# Side-chain changes in a nanobody against a ribosome-associated protein

The target was a ribosome-associated protein from the Terrabacteria group, or possibly one domain of it.

Target sequence: MHDVVVTGPLPLGAFLKLTGVAATGGQAKVIVQSGAVSVNGATETRRGRTLGIGDVVRVGTREYRVWSSPD

Starting nanobody, numbered sequentially along the chain: EVQLVESGGGLVQPGGSLTLSCAASGFTFSKSPMAWYRQAPGKKRELVAGIFNPYLIRYMDSVKGRFTISRDNAKNSVYLQMNSLRAEDTAVYYCATPGDRIVVVIDDEASYDLWGQGTLVTVSS

Structure prediction before any mutation:
Amino acid sequence: MHDVVVTGPLPLGAFLKLTGVAATGGQAKVIVQSGAVSVNGATETRRGRTLGIGDVVRVGTREYRVWSSPD
Amino acid sequence: EVQLVESGGGLVQPGGSLTLSCAASGFTFSKSPMAWYRQAPGKKRELVAGIFNPYLIRYMDSVKGRFTISRDNAKNSVYLQMNSLRAEDTAVYYCATPGDRIVVVIDDEASYDLWGQGTLVTVSS
């Protein structure tokens, strides 16, 4: 489990780019649309899914928990 | 400009204690994770402890129960209390932060763009 801190609302596609799972937005699209990503144990195929505090993103063997500052 | 200034390193006997401090400036300290890393001679730099808020604090396994990370947002400072020191704790200790990065993987060194000069801790009889 990796902990990820974000500063504001973050779509799943941007999350994958900024954590380094995907090198490009196009690669993030392919990864998500292929069904390789789950959010909170459910397959997520929309790159635009907004991630919130406590969400768990799984890609392959890696798991990420989302944290945010309220301000 | 961002500055991280470590202090508190020194020579200490096994079983002893030290408190490291890191004074930070030039970024939004209260919204940024802070971490202590260390590097012993001939070894890779490794995460010792990271802190974001009271609910997100992480330690490497070998220091759990001996080291405590804390922060004081009013003083823009992060601390590492090191107790029950052992010879294998000998290293240069670095304060690090991602600064104003919008996505930070706490236990991934690549998230930490900004580093202090380091403070040497030597544990020796």

Every structure and every effect on binding described here came from computation, and none was measured.

## V105M

Variant V105M showed a predicted loss in affinity relative to the starting nanobody, which remained the current lead. In the binder's CDR3, Val105 had rested against Thr19 in a target helix. Methionine only grazed that residue and the target's Asp3, Val4 and Tyr64.

Nearby, binder Val103 lost its packing against target Val6, and binder Ile106 lost both its packing and its backbone hydrogen bond with target Asp3. The longer side chain may have nudged this stretch of CDR3 away from the target strand it paired with.

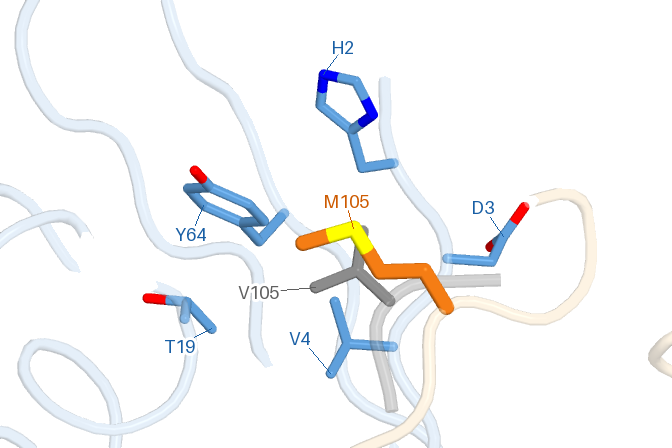
V105M near target His2, Asp3, Val4, Thr19 and Tyr64, with the old side chain in gray, the new one in orange and target residues in blue. Each close-up shows one of several predicted models, with close polar atoms joined by dashes; only those that persist from model to model count as bonds in the text.

## L56V+V104W

The L56V+V104W substitutions sharply reduced predicted affinity. In the current lead, Leu56 of CDR2 lay against target Asp3 and Trp67, while Val104 of CDR3 was hydrogen-bonded to target Val5, backbone to backbone.

The variant could not be placed reliably on the target, so its contacts were unknown. Valine might have been too short to reach target Trp67, or tryptophan too bulky beside the paired strands, but this design could not separate the two effects.

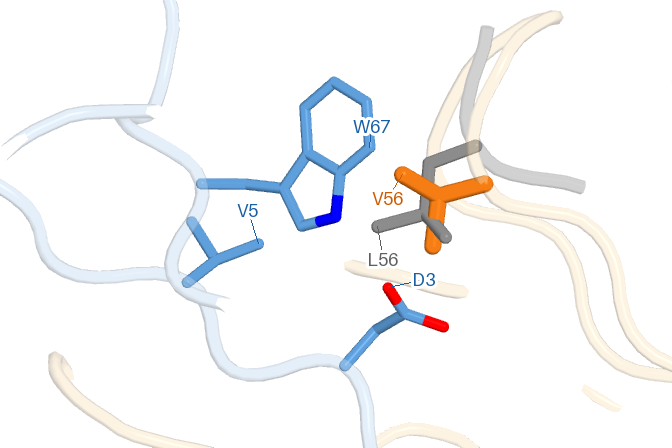
L56V with target Asp3, Val5 and Trp67.

## L56Y

On this prediction, L56Y would make binding much weaker. The change put a larger, rigid ring where the binder's leucine had met target Asp3 and Trp67, and no dependable bound structure emerged. Tyrosine can stack well with tryptophan, but it needs room and a suitable angle, which this part of CDR2 may not have offered.

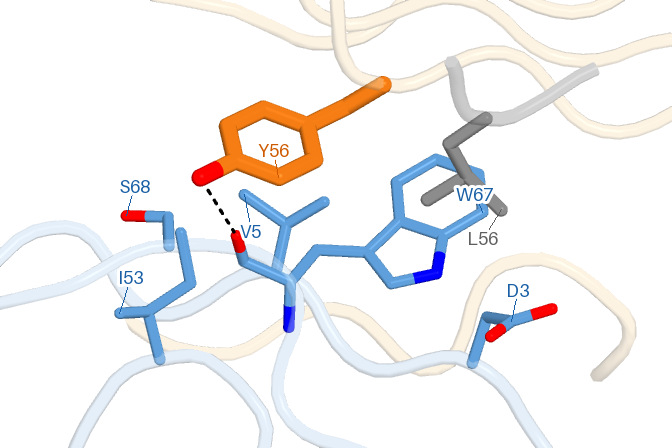
L56Y among target Asp3, Val5, Ile53, Trp67 and Ser68.

## V103Y

With V103Y, the modelled binder appeared to hold the target far less tightly. Val103 of CDR3 had nestled against a hydrophobic patch formed by target Val6, Leu10 and Leu18. The variant's placement was too uncertain to inspect. Plausibly, a site suited to a small branched side chain could neither fit the ring nor satisfy its hydroxyl group.

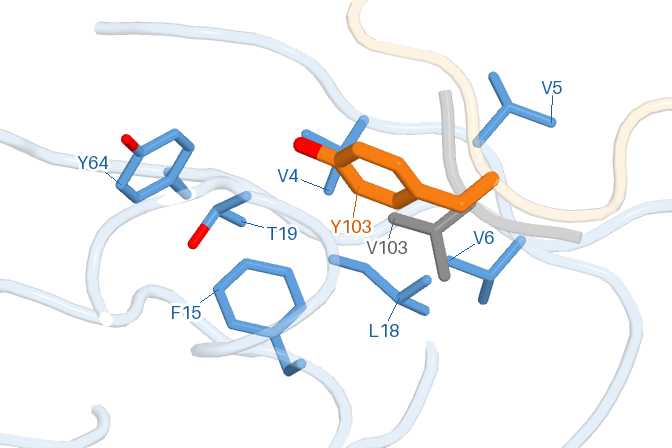
V103Y with surrounding target residues, including Val6, Phe15, Leu18 and Thr19.

## K31N+I102F

Variant K31N+I102F showed essentially no change in computed affinity and was not carried forward. In CDR1, Lys31 had only brushed target Ser69 and Asp71, whereas Asn31 formed a backbone hydrogen bond to Ser69. Binder Asn53 also gained a hydrogen bond to target Asp71.

In CDR3, Phe102 preserved isoleucine's backbone bond with target Thr7 and its contact with Leu18, and added packing against target Thr7 and Leu10. The extra contacts brought no net benefit, perhaps because shedding water and fixing side chains in place cost as much as they returned.

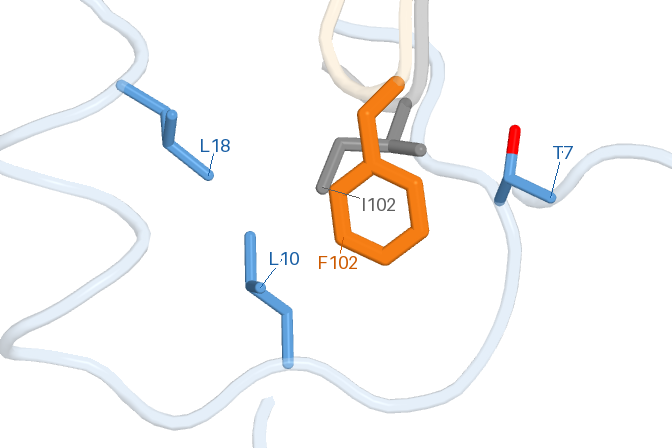
I102F beside target Thr7, Leu10 and Leu18.

## F52M+Y55V

The F52M+Y55V substitutions reduced predicted affinity. Both removed aromatic rings from CDR2: Phe52 had covered target Val5, Trp67, Ser68 and Ser69, and Tyr55 had leaned on the same tryptophan. The model gave no trustworthy arrangement for the new complex. Poorer packing in this region was a possible cause, though neither change could be blamed individually.

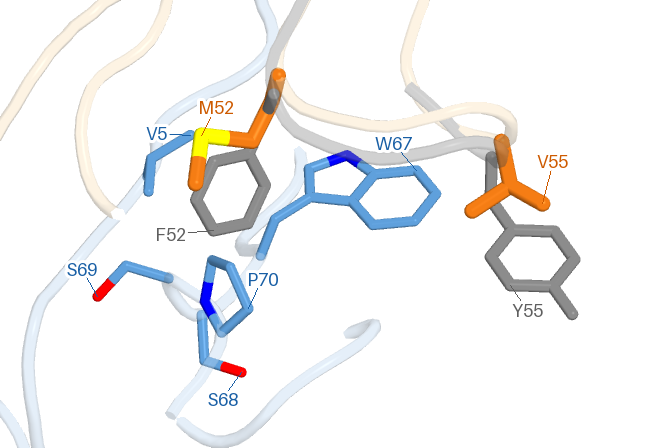
F52M+Y55V with target Val5, Trp67, Ser68, Ser69 and Pro70.

## V105I

On this prediction, V105I would leave binding about the same, so the current lead stood. Isoleucine traded the binder valine's packing against target Thr19 for glancing contacts with target His2, Asp3, Val4 and Thr19. Binder Val103, Ile106 and Asp107 also lost their packing against target Val6, Val5 and His2, respectively.

Unlike methionine, however, isoleucine left the backbone hydrogen bonds intact. Like valine, it branches at the beta carbon, a shape that favors extended strands and may explain why it was tolerated.

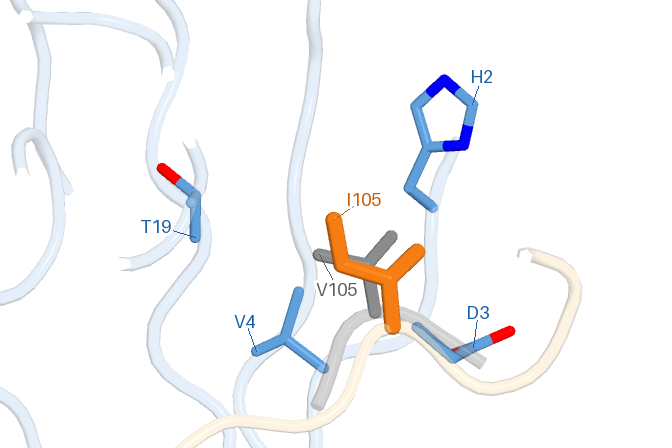
V105I near target His2, Asp3, Val4 and Thr19.

## F52L+I102Q

With F52L+I102Q, the binder was predicted to bind more tightly, and this design became the current lead. In CDR2, Leu52 retained the contact with target Val5 but gave up those that phenylalanine had made with Trp67, Ser68 and Ser69. In CDR3, Gln102 kept the backbone bond to target Thr7 while losing the packing against Leu18.

These contacts did not explain the gain. Leucine may have fitted with less strain, or glutamine may have suited a partly exposed site, but the pair alone could not show which mattered.

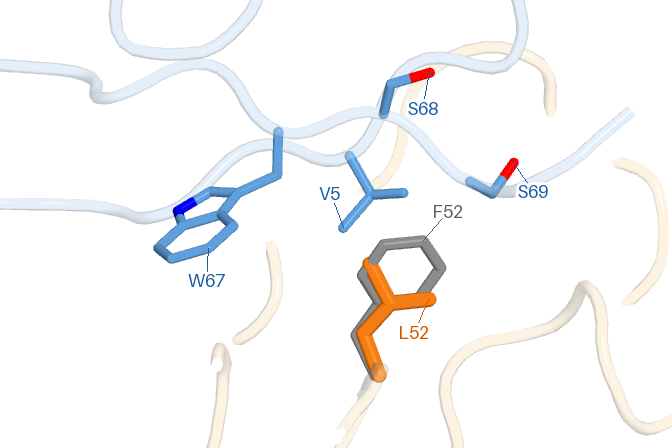
F52L with target Val5, Trp67, Ser68 and Ser69.

## V104Q

Variant V104Q lost predicted affinity compared with the new lead. The backbone hydrogen bond from this CDR3 position to target Val5 survived. Binder Gln102 and Val105 picked up packing against target Leu18 and Val4, respectively, while Pro33 of CDR1 lost its hold on target Val5. That loss may have contributed, as may glutamine's weaker preference for a strand conformation.

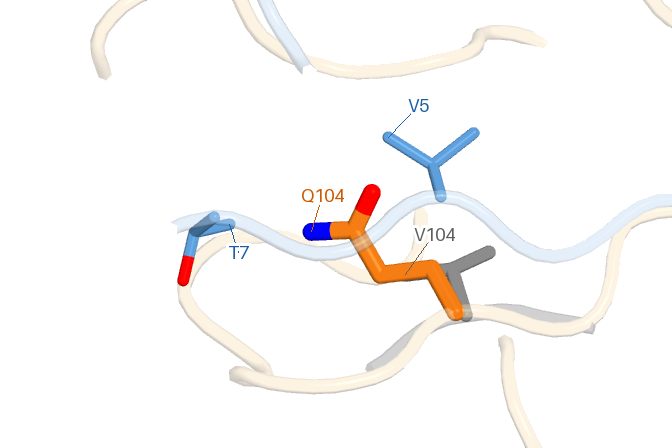
V104Q beside target Val5 and Thr7.

## V104L

The V104L substitution also reduced computed affinity. Binder Leu104 maintained the backbone bond with target Val5 and even added packing against it, so the contacts offered no clear cause. Since polar glutamine and nonpolar leucine both fell short, polarity alone was an unlikely explanation. Both are longer than valine and lack its beta branch, which suggested that a compact, strand-favoring shape mattered here.

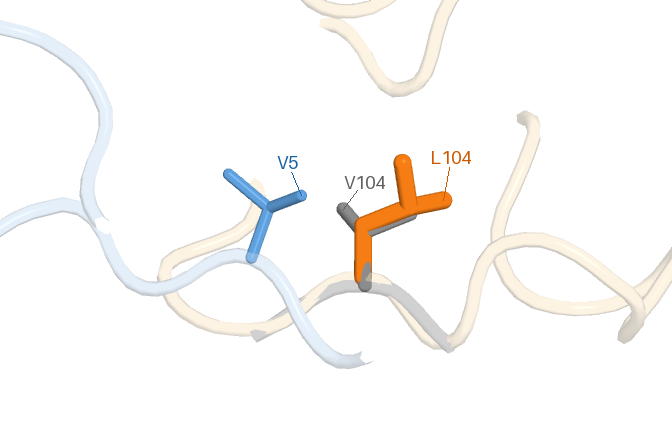
V104L next to target Val5.

## Y55N+D107P

On this prediction, Y55N+D107P would make binding far weaker. Tyr55 of CDR2 had touched target Trp67, and Asp107 of CDR3 had both packed against and hydrogen-bonded to target His2. No reliable complex was obtained for the variant.

Proline restricts the backbone and lacks aspartate's hydrogen-bonding side chain, so it could have disturbed the end of the paired segment. The loss of the tyrosine ring remained another possible contributor.

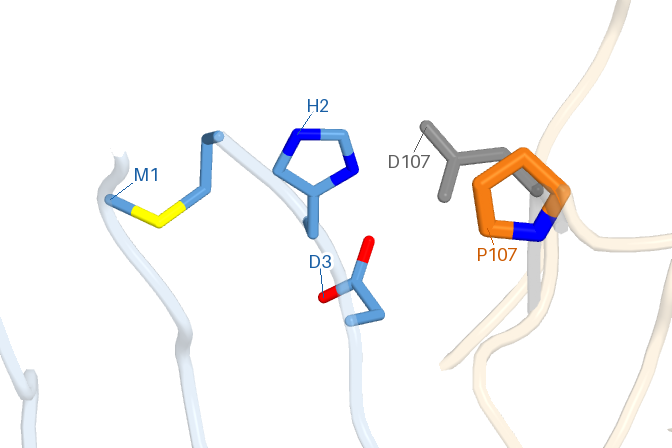
D107P with target Met1, His2 and Asp3.

## S30Y

With S30Y, the modelled binder appeared to grip the target more tightly, and the change joined F52L+I102Q in the current lead. Ser30 of CDR1 had scarcely reached target Pro70. Tyrosine packed against both Pro70 and Asp71 in that target loop and made a hydrogen bond to the backbone of Asp71.

Aromatic rings sit well against proline, and tyrosine carries a hydrogen-bonding group at its tip. The gain probably came from bridging a gap that serine was too short to span.

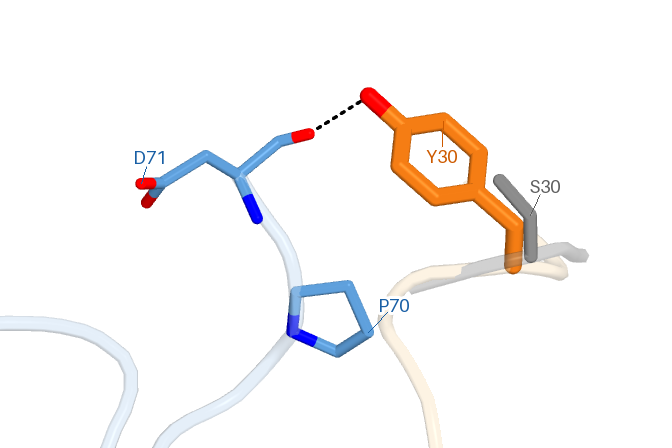
S30Y beside target Pro70 and Asp71.

## L52D+V105I

Variant L52D+V105I showed a large predicted loss in affinity. Binder Asp52 still lay against target Val5, as leucine had, and binder Ile105 added target His2 and Val4 to the existing Thr19 contact. Elsewhere, binder Gln102 gained packing with target Leu18, but binder Tyr30 and Val103 lost theirs with target Pro70 and Leu10, respectively.

Because V105I alone had been neutral, albeit in an earlier background, L52D was the likelier cause. Pressing a carboxylate against valine strips water from the charge without providing a polar partner.

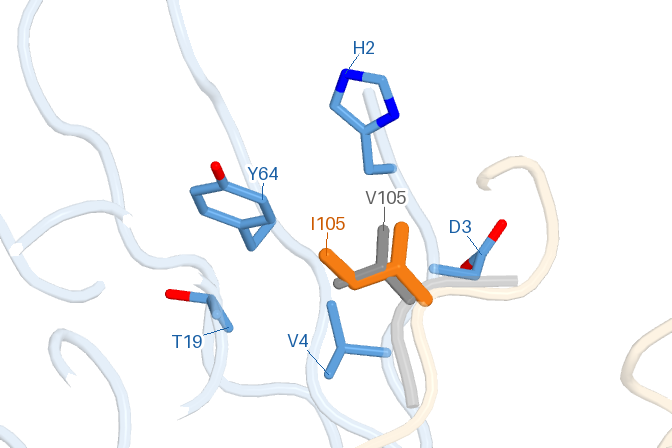
V105I among target His2, Asp3, Val4, Thr19 and Tyr64.

## I106L

The I106L substitution enhanced predicted affinity and was added to the current lead. In CDR3, Leu106 preserved the backbone bond and packing with target Asp3 but dropped isoleucine's contact with target Val5. Binder Tyr55 also ceased to pack against target Trp67.

Nothing in these contacts accounted for the improvement, although moving the branch farther from the backbone might have eased crowding. The apparent preference for beta branching at binder position 104 did not extend to this site.

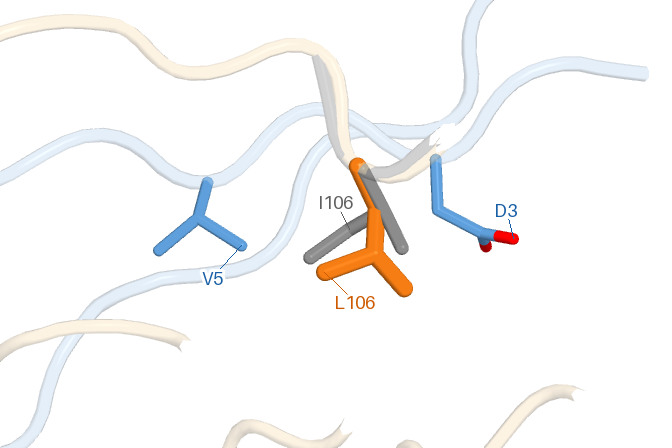
I106L with target Asp3 and Val5.

## Q102I

On this prediction, Q102I would make binding no different, and the current lead kept glutamine. Either CDR3 residue made the same main-chain hydrogen bond with target Thr7, an interaction that needs no particular side chain. Since restoring isoleucine had little effect, F52L probably supplied the earlier gain from F52L+I102Q, though the binder had changed elsewhere in the meantime.

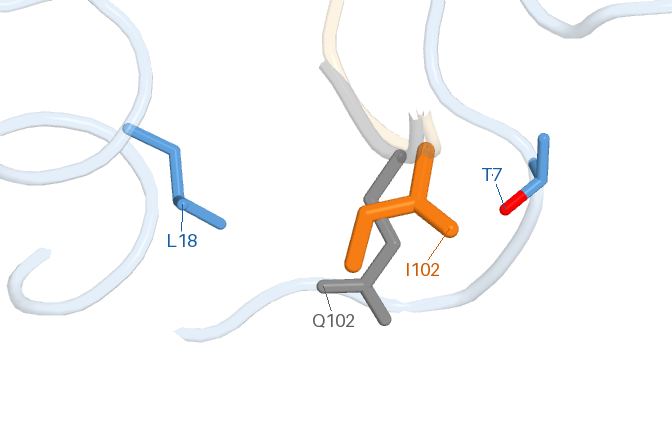
Q102I near target Thr7 and Leu18.

## P33M+D107Q

With P33M+D107Q, the binder was expected to bind less tightly, and neither change was kept. In CDR1, Pro33 had sat against target Val5, which methionine only skimmed. In CDR3, Gln107 still packed against target His2 but exchanged the hydrogen bond to it for bonds to the backbone and side chain of target Asp3. Binder Val105 also gained packing with target His2.

The new interactions may not have made up for losing proline's rigidity and fit, or the bond to histidine. Neither change was tested alone.

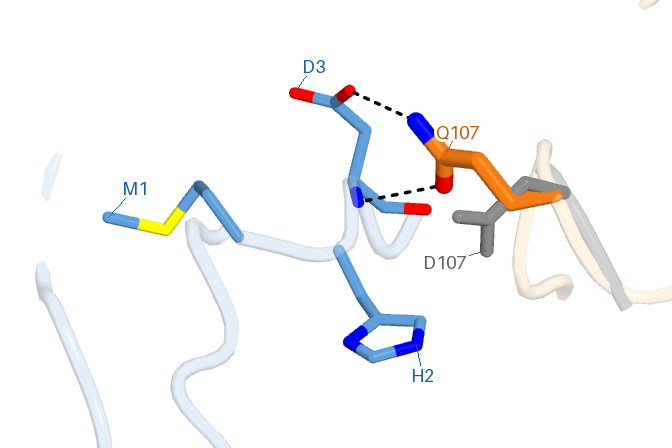
D107Q beside target Met1, His2 and Asp3.

## S30Y+F52L+I102Q+I106L

The best design overall carried S30Y+F52L+I102Q+I106L and was predicted to bind far better than the starting nanobody. In its confidently modelled interface, binder Lys31 also packed against target Asp71, and binder Leu52 reached target Pro70 as well as Val5.

Final sequence: EVQLVESGGGLVQPGGSLTLSCAASGFTFYKSPMAWYRQAPGKKRELVAGILNPYLIRYMDSVKGRFTISRDNAKNSVYLQMNSLRAEDTAVYYCATPGDRQVVVLDDEASYDLWGQGTLVTVSS

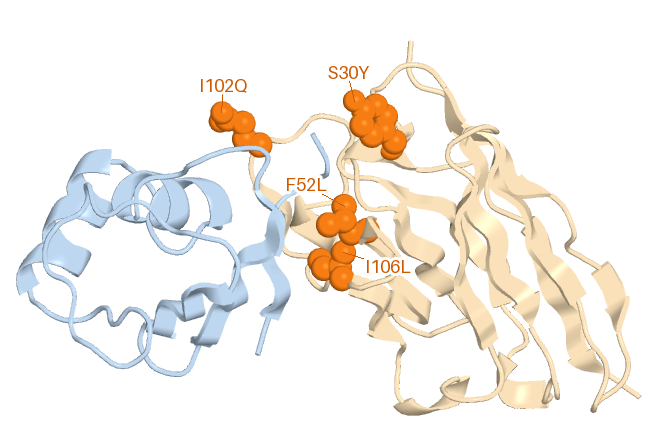
The final complex, with the target in pale blue, the binder in pale orange and the S30Y+F52L+I102Q+I106L side chains as orange spheres.

## What the predictions favored

The predictions favored a CDR3 running alongside the target's N-terminal strand, with the backbones of binder residues 102, 104 and 106 bonded to target Thr7, Val5 and Asp3. Within CDR3, they preferred compact valines at 103, facing the hydrophobic patch, and at 104, along with leucine at 106. Position 105 accepted valine or isoleucine, 102 was permissive, and Asp107 retained its bond to target His2.

Around that core, the best design held binder Pro33 and Leu52 against target Val5, binder Leu56 against target Asp3 and Trp67, and the unvaried binder Arg58 in a salt bridge with target Asp3. Added bulk paid off at binder position 30, where tyrosine reached the target's terminal loop.

The predictions argued against tyrosine at binder positions 56 and 103, longer side chains at 104 and methionine at 105. Paired changes also cast doubt on a negative charge at 52 and proline at 107. Extra contacts alone were a poor guide, and the favored designs combined intact backbone pairing with side chains that appeared to fit the available space.